The target is phosphoglycolate phosphatase from Myxococcota.

Target sequence: MKLVLFDLDGTLLDTGALYAESYRRGFAEVLEAPPTWEEMLRRKPASERSFLVDWYGERQGALIHDAVVAAYDALAEELLGGFFEGVPEMLDALRGEGVRMGIVTGKSRRAYASTVRHARLEGFEVIVLEEDVPQPKPDPGGIRKALREMGADGEPGVYVGDTPMDVEAAHAAGLVAGAALWARAEADRAQIAARLGAAERGAEVWVLEHPADLLRRLGSS

Starting minibinder sequence: MKKFLKLVKIIEKEKKTDPKLAQIIISIIMFFQNSDNLEKIYKEYQKTGDYKKFKKKLVKYLES

Backbone model:
């Protein structure tokens, strides 16, 4: 039986601008000096809330996160991009073929609630959110939780995500990693593909330039 | 990328007199893109101070 687990942000849904502005507002509300992009890249935020607690402590991190999700909710109608091109067609095809699907995301429950008011997520057997696990990706715990809830422990499958942490989490859980590039500027795709392929730990990575590439890979595997 | 273009316009409207406008814009976009190409666009701006040229290159990147 074929099984696919998906990251949400940057993979199924175009949430980049929405999150970017939400964090800008959330940091500005609480901090005099928000982090620079160099600091963000160097420290590599792990998930929506957990890195804020890690970086700023529980009290200040929670204050920043409260501001972030409040901004997210207020901005979703304007800045949520919806599904990436080709994603709805991919999901429909997987559903029509009886492929089991789940979501494993670093997104908080509050941000998820705001998102689903604007983008309908149908056909997912499980949804694992940030609060559902003690450790964010690259820890495989969320993927393992999804597999257990589906009764699919030890079954072959694919985790599709857009970051090196997604690839690492997939491999640590014993799944094929699907590296989703379709959200990236075309000029960056070769660079990003190399980075995501370099995250391989002796396990398979499927480089997916378009959502239809997932259907092709599943059909040939 | 279309929503990032919209976001650039929102930030420009809010911050158009800020001398660090390019840094604010690039910080927001780079947070999720992790792009050598964006880094090059910003480093060129740091050398020249030419916001108009920076924005033209940024918009072209976001439309790709």
């Amino acid at each position: 039986m074929k099984l696919v687990l998906f990251d949400l942000d940057g993979t199924l849904l175009d949430t980049g601008a929405l999150y970017a502005e939400s964090y800008r507002r959330g940091f500005a509300e609480v901090l005099e000096a928000p982090p620079t992009w160099e600091e963000m890249l160097r420290r590599k935020p792990a998930s929506e809330r957990s890195f804020l607690v890690d970086w700023y402590g529980e009290r200040q991190g929670a204050l920043i996160h409260d501001a972030v999700v409040a901004a997210y909710d207020a901005l979703a109608e304007e800045l949520l991009g919806g599904f990436f091109e080709g994603v709805p067609e991919m999901l429909d095809a997987l559903r029509g073929e009886g492929v089991r699907m789940g979501i494993v995301t670093g997104k908080s429950r509050r941000a998820y609630a705001s998102t689903v008011r604007h983008a309908r997520l149908e056909g997912f057997e499980v949804i694992v959110l940030e609060e559902d696990v003690p450790q964010p990706k690259p820890d495989p715990g969320g993927i393992r939780k999804a597999l257990r809830e589906m009764g699919a422990d030890g079954e072959p499958g694919v985790y599709v995500g857009d970051t090196p942490m997604d690839v690492e989490a997939a491999h640590a859980a014993g799944l094929v990693a699907g590296a989703a590039l379709w959200a990236r500027a075309e000029a960056d795709r070769a660079q990003i593909a190399a980075r995501l392929g370099a995250a391989e730990r002796g396990a398979e990575v499927w480089v997916l330039e378009h959502p239809a590439d997932l259907l092709r890979r599943l059909g040939s595997s | 990328m279309k929503k990032f273009l919209k976001l650039v316009k929102i930030i420009e409207k809010e911050k158009k007199t800020d001398p660090k406008l390019a840094q604010i814009i690039i910080s927001i976009i780079m947070f999720f893109q992790n792009s050598d190409n964006l880094e090059k666009i910003y480093k060129e701006y740091q050398k020249t101070g030419d916001y108009k040229k920076f924005k033209k290159k940024l918009v072209k990147y976001l439309e790709s």

All structures and binding changes here are computed predictions, not measurements.

## Variant 1

Does Q23V/M30F make the binder–target association less stable? Yes, it is predicted to become less stable.

In binder helix 2, Met30 rests against target Trp37, whereas Phe30 finds no steady partner. Val23 only grazes that tryptophan, replacing a glutamine with no lasting contact. Losing the flexible methionine's fit may be the cost, though neither swap is tested alone. The parent sequence stays.

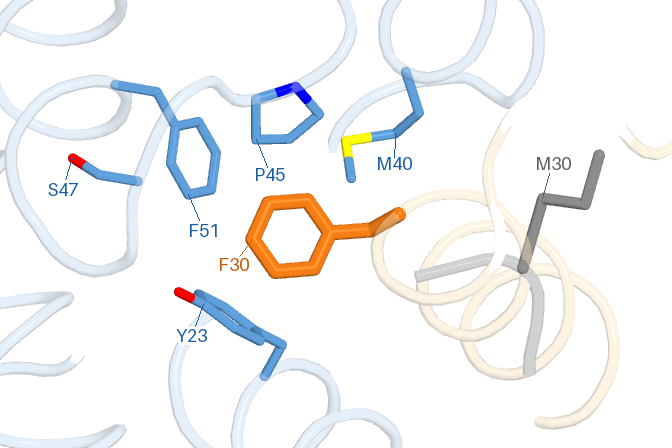
M30F, with the old binder laid onto the new pose, shows the old side chain in gray, the new in orange, and target residues including Tyr23, Met40 and Pro45 in blue. In every panel, a dashed line is a polar contact in that particular model; the discussion ignores those that don't recur across predictions.

## Variant 2

Is it true that Q33L would leave binding unaffected? No, predicted binding rises.

Gln33, in binder helix 2, only brushes target Arg184. Leu33 packs against it and adds a backbone hydrogen bond. Leucine may suit the nonpolar stretch of arginine's side chain while helping the backbone settle. Q33L joins the parent sequence.

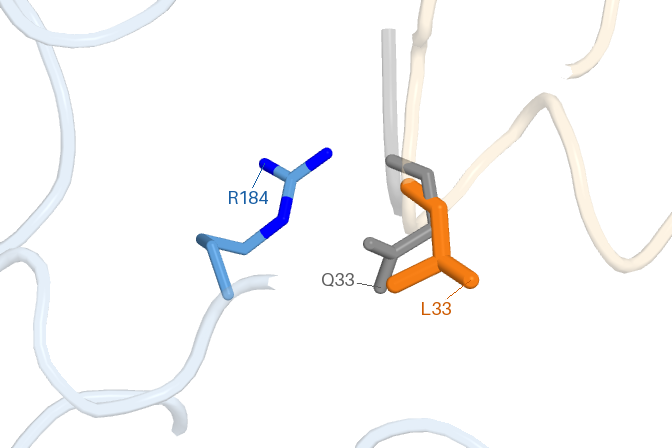
Q33L beside target Arg184.

## Variant 3

How would binding shift if the binder took on F31P? It is predicted to strengthen.

Phe31, in binder helix 2, touches target Tyr23, Met40 and Pro45, while Pro31 sits against Trp37 and Met40. Binder Ile26 also reaches target Trp37, and binder Asp36 gains a salt bridge to target Arg195, although binder Leu33 loses its packing. Proline's compact, rigid ring may reseat this end of the helix. F31P is carried forward.

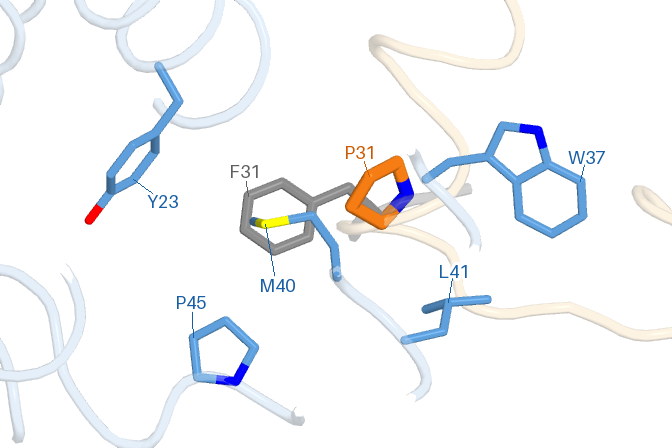
F31P among target Tyr23, Trp37, Met40 and Pro45.

## Variant 4

Is F4Y an improvement or a regression over the parent sequence? Neither; its modelled binding is on par.

In binder helix 1, either ring lies against target Gly16 and Ala17. Tyrosine adds a hydrogen bond to that glycine's backbone, which perhaps only repays the cost of taking its hydroxyl out of water. The binder keeps Phe4.

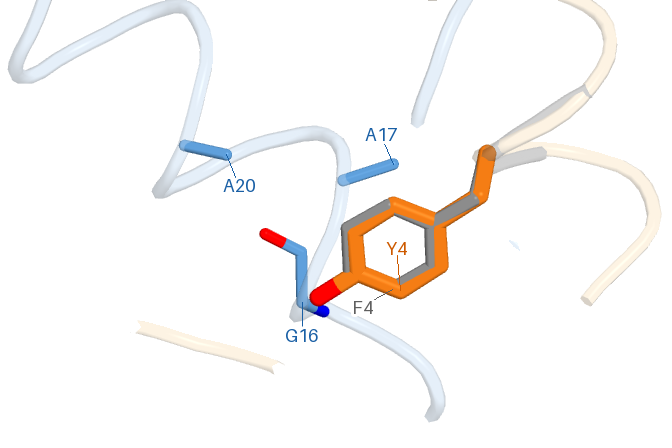
F4Y beside target Gly16, Ala17 and Ala20.

## Variant 5

Does L7F give a better, worse or equivalent binder? A far worse one, by prediction.

Leu7, in binder helix 1, contacts target Ala17 and Glu21; Phe7 keeps only Glu21. Binder Lys3 loses target Leu80, though binder Ile11 gains target Arg24. The larger, flatter ring may push the helix out of its close fit. Leucine stays.

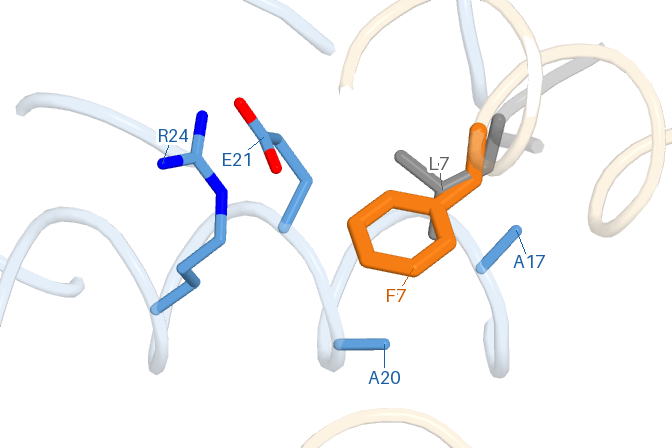
L7F with target Ala17, Ala20, Glu21 and Arg24.

## Variant 6

How does F32L/D36A rate as a modification? Harmful to binding, the prediction suggests.

In binder helix 2, Phe32 meets target Tyr19, Ala20 and Tyr23, while Leu32 meets Gly16 and Ala20. In binder helix 3, Ala36 keeps a backbone hydrogen bond to target Gln191 but loses aspartate's other contacts there and its salt bridge to target Arg195. Lost aromatic packing, lost polar pairing or both could be responsible. Neither swap is kept.

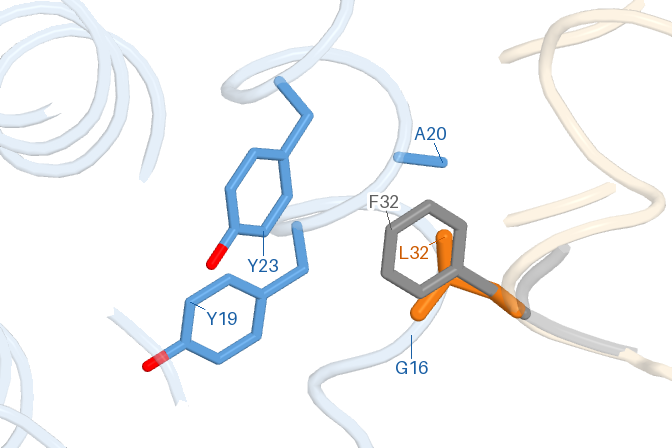
F32L with target Gly16, Tyr19, Ala20 and Tyr23.

## Variant 7

Does S27N make the association less stable? No, computed stability is about the same.

Ser27, in binder helix 2, skims target Trp37. The longer asparagine hydrogen-bonds to that residue's backbone, but this may simply replace a bond to water. The parent sequence is unchanged.

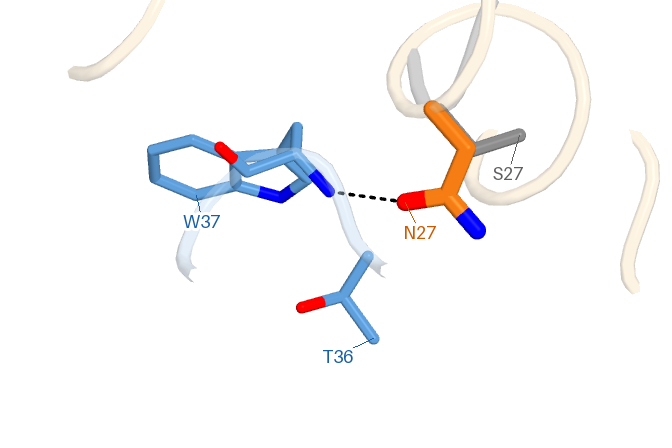
S27N beside target Thr36 and Trp37.

## Variant 8

Is it true that F4S/N34Q would leave binding unaffected? No, predicted binding drops sharply.

In the parent sequence, Phe4 covers target Gly16 and Ala17, while loop residue Asn34 touches target Leu41 and makes a backbone hydrogen bond to target Arg195. The variant cannot be placed reliably, so its contacts are unknown. Removing the ring or lengthening the loop side chain could each disturb the fit. Both swaps are dropped.

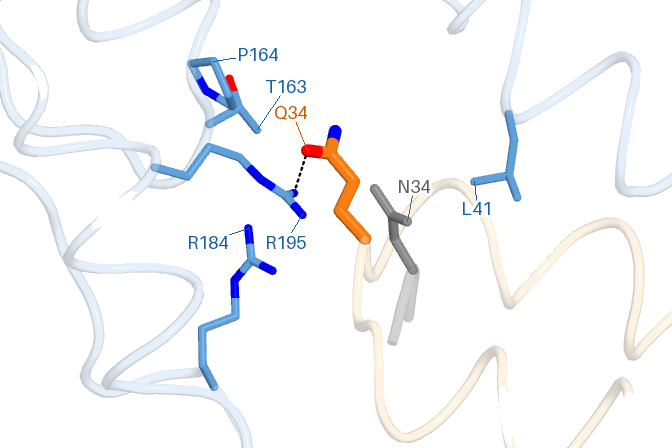
N34Q with target residues including Leu41, Arg184 and Arg195.

## Variant 9

How would binding shift with I28S/P31V? It is expected to weaken.

Ile28, in binder helix 2, leans on target Ala20 and Arg24. Ser28 keeps only Ala20, adding a hydrogen bond to its backbone. Binder Val31 keeps proline's partners, yet binder Glu14 loses its salt bridge to target Arg24, and binder Ile26 leaves target Trp37. This suggests a shifted fit that either swap might cause. Neither is retained.

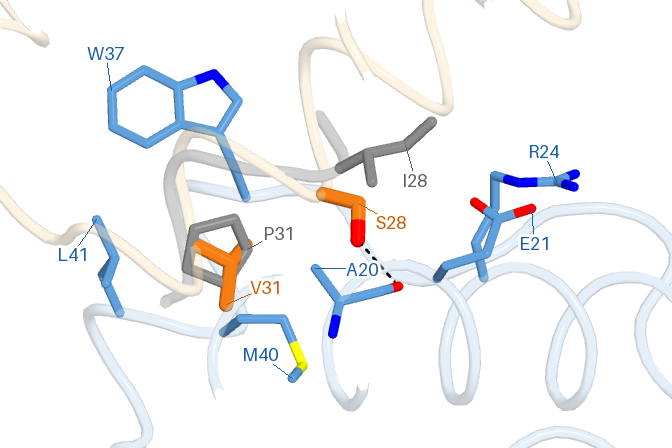
I28S/P31V with target residues including Ala20, Arg24, Trp37 and Met40.

## Variant 10

Is K55R an improvement or a regression? Neither; predicted binding matches the parent sequence.

In binder helix 4, neither lysine nor arginine at this position holds a target contact, and the positive charge is preserved, which probably explains the tie. Lysine stays.

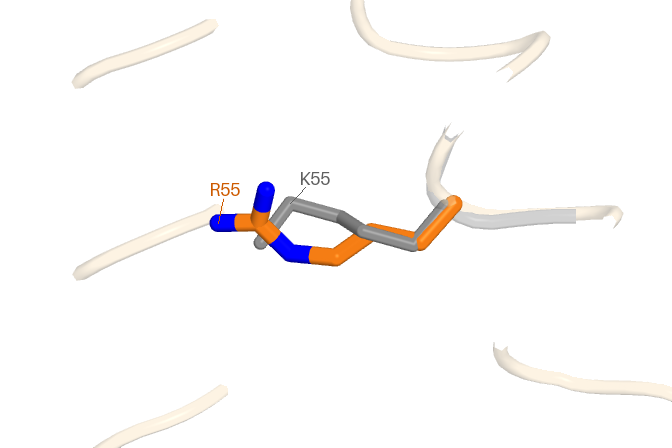
K55R, with no target residue near enough to draw.

## Variant 11

Is the S27N/I28A binder better, worse or equivalent? Better, according to the prediction.

In binder helix 2, Asn27 replaces serine's light touch with packing on target Thr36 and a hydrogen bond to the target's Trp37 backbone. Ala28 only grazes target Ala20 and Arg24, where isoleucine packed. Meanwhile, binder Leu7, Ile10 and Ile11 gain target Ala20, Leu79 and Arg24, respectively.

Since S27N alone made no clear difference, I28A appears to matter, by itself or together with it. A small, helix-friendly side chain may let helix 1 draw closer. Serine was small too, but it is polar and came with P31V. Both S27N and I28A enter the parent sequence.

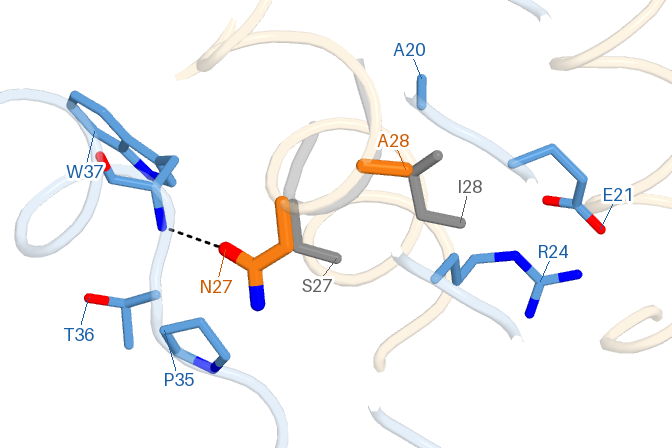
S27N/I28A with target residues including Ala20, Arg24, Thr36 and Trp37.

## Variant 12

How does K6E rate for binding? Neutral, as modelled.

Lys6, in binder helix 1, lies against target Glu78 and Leu79. Glu6 gives up that packing and brings a negative charge near the target glutamate. These contacts look unfavorable and do not explain the tie. The swap is not kept.

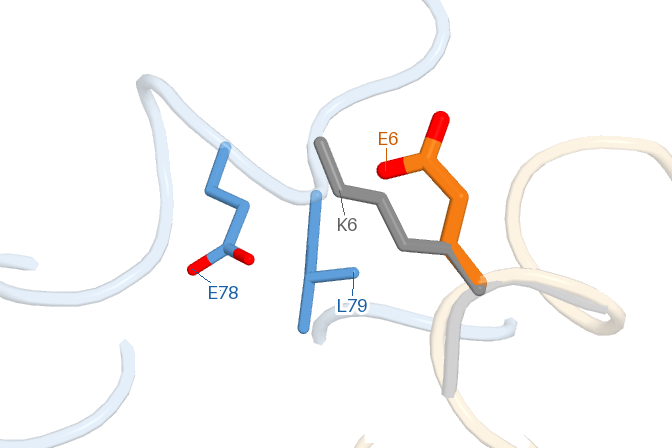
K6E beside target Glu78 and Leu79.

## Variant 13

Does K3L/P31F make the association less stable? Yes, it is predicted to be much less stable.

Lys3, in binder helix 1, hydrogen-bonds to the backbone of target Glu78 and lies along Leu79, Leu80 and Gly81. Leu3 loses that bond and only skims the patch. Binder Phe31 keeps target Met40 but trades Trp37 for Pro45. Undoing the earlier proline gain probably contributes, though the swaps' shares cannot be separated. The parent sequence stands.

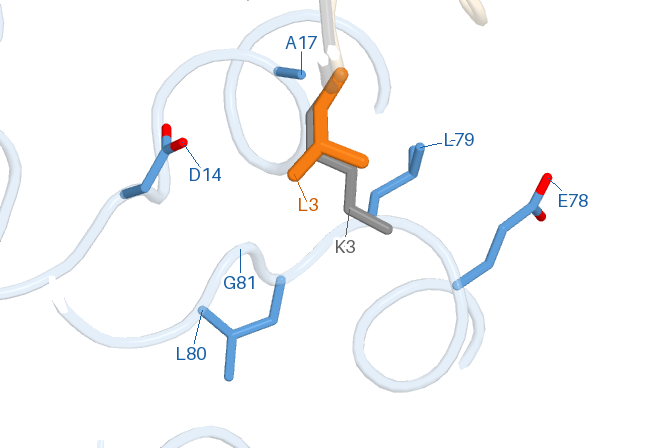
K3L with target residues including Glu78, Leu79, Leu80 and Gly81.

## Variant 14

Would N34D/Y61R leave binding unaffected? No, computed binding falls steeply.

Binder Asn34 touches target Leu41 and makes backbone hydrogen bonds to target Gln191 and Arg195. Tyr61, in binder helix 4, rests on target Ala185 and Asp188 and hydrogen-bonds to the latter. Both swaps put charges at previously neutral contact positions, which may be costly, but no dependable pose emerges to show how. Neither is kept.

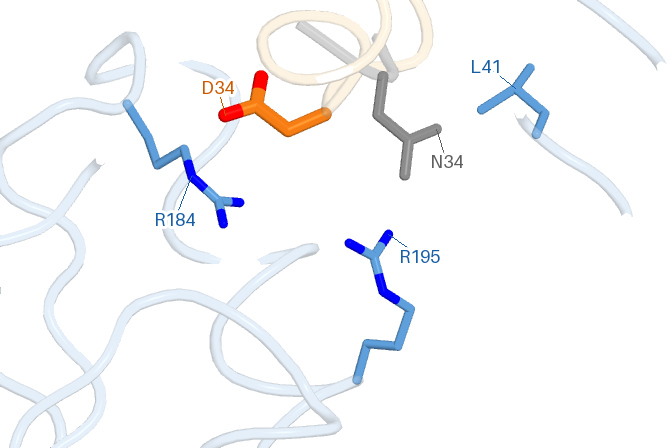
N34D with target Leu41, Arg184 and Arg195.

## Variant 15

How would binding shift if the binder took on F4S/Y61R? It is predicted to weaken greatly.

The binder loses the ring facing target Gly16 and Ala17 and the ring facing target Ala185 and Asp188. Its new placement is too uncertain to read. Each swap has appeared in another steep loss, but never alone, so neither can take the blame. Both are discarded.

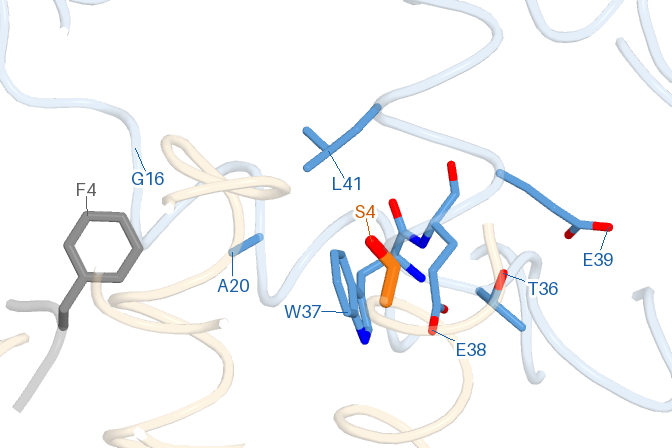
F4S, with the variant laid onto the earlier design's pose, and target residues including Gly16, Ala20 and Trp37.

## Variant 16

Is D36E an improvement or a regression? Neither; it is predicted to bind on par.

In binder helix 3, Glu36 preserves aspartate's hydrogen bonds and packing with target Gln191 but loses the salt bridge to target Arg195. That bridge may be dispensable while the glutamine contacts hold. Aspartate stays.

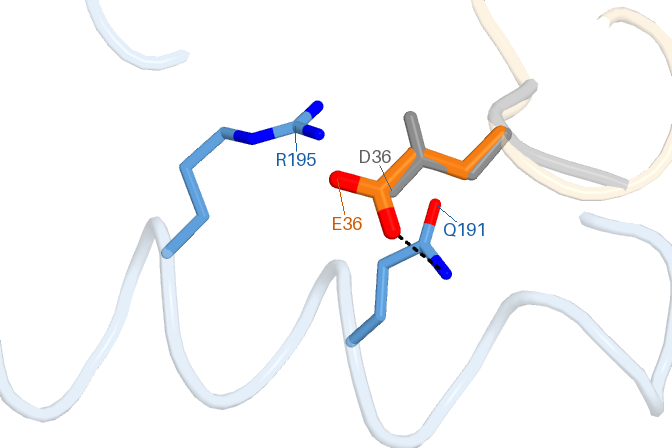
D36E beside target Gln191 and Arg195.

## What the predictions favor

The best design carries S27N/I28A/F31P/Q33L and is predicted to bind far better than the starting sequence.

Final sequence: MKKFLKLVKIIEKEKKTDPKLAQIIINAIMPFLNSDNLEKIYKEYQKTGDYKKFKKKLVKYLES

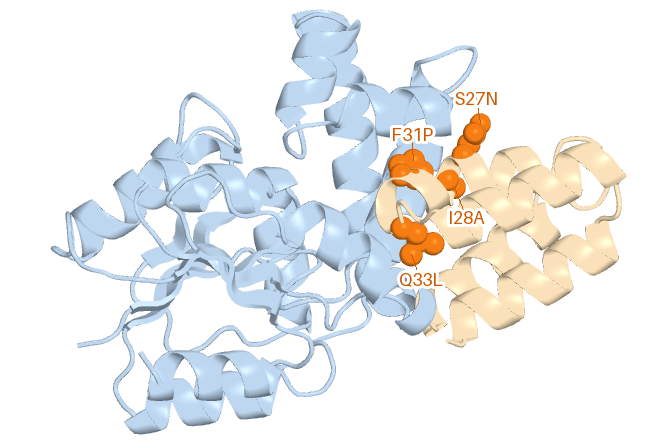
The whole final complex, with the target pale blue, the binder pale orange and side chains that differ from the start as orange spheres.

The predictions favor a closely fitted, mostly nonpolar face against the target helix spanning Gly16 to Arg24. On the binder, that means an aromatic ring at position 4, leucine at 7, a small alanine at 28 and, less certainly, phenylalanine at 32. Around target Trp37, they favor binder Pro31, supported by Met30 and Asn27.

Near target Arg184, they favor binder Leu33. The adjoining contacts are largely polar: binder Asn34, an acidic residue at 36 and Tyr61 engage target Asp188, Gln191 and Arg195. Binder Lys3 supplies a hydrogen bond at target Glu78, while binder positions 6 and 55 tolerate the swaps tried.

The predictions argue against phenylalanine at binder positions 7 and 31. Paired swaps also suggest caution in replacing binder Lys3, Met30 or Asn34, removing the rings at 4, 32 or 61, or trimming position 36 to alanine. Overall, they appear to reward side chains that let the helices fit closely more than added bulk or a lone extra hydrogen bond.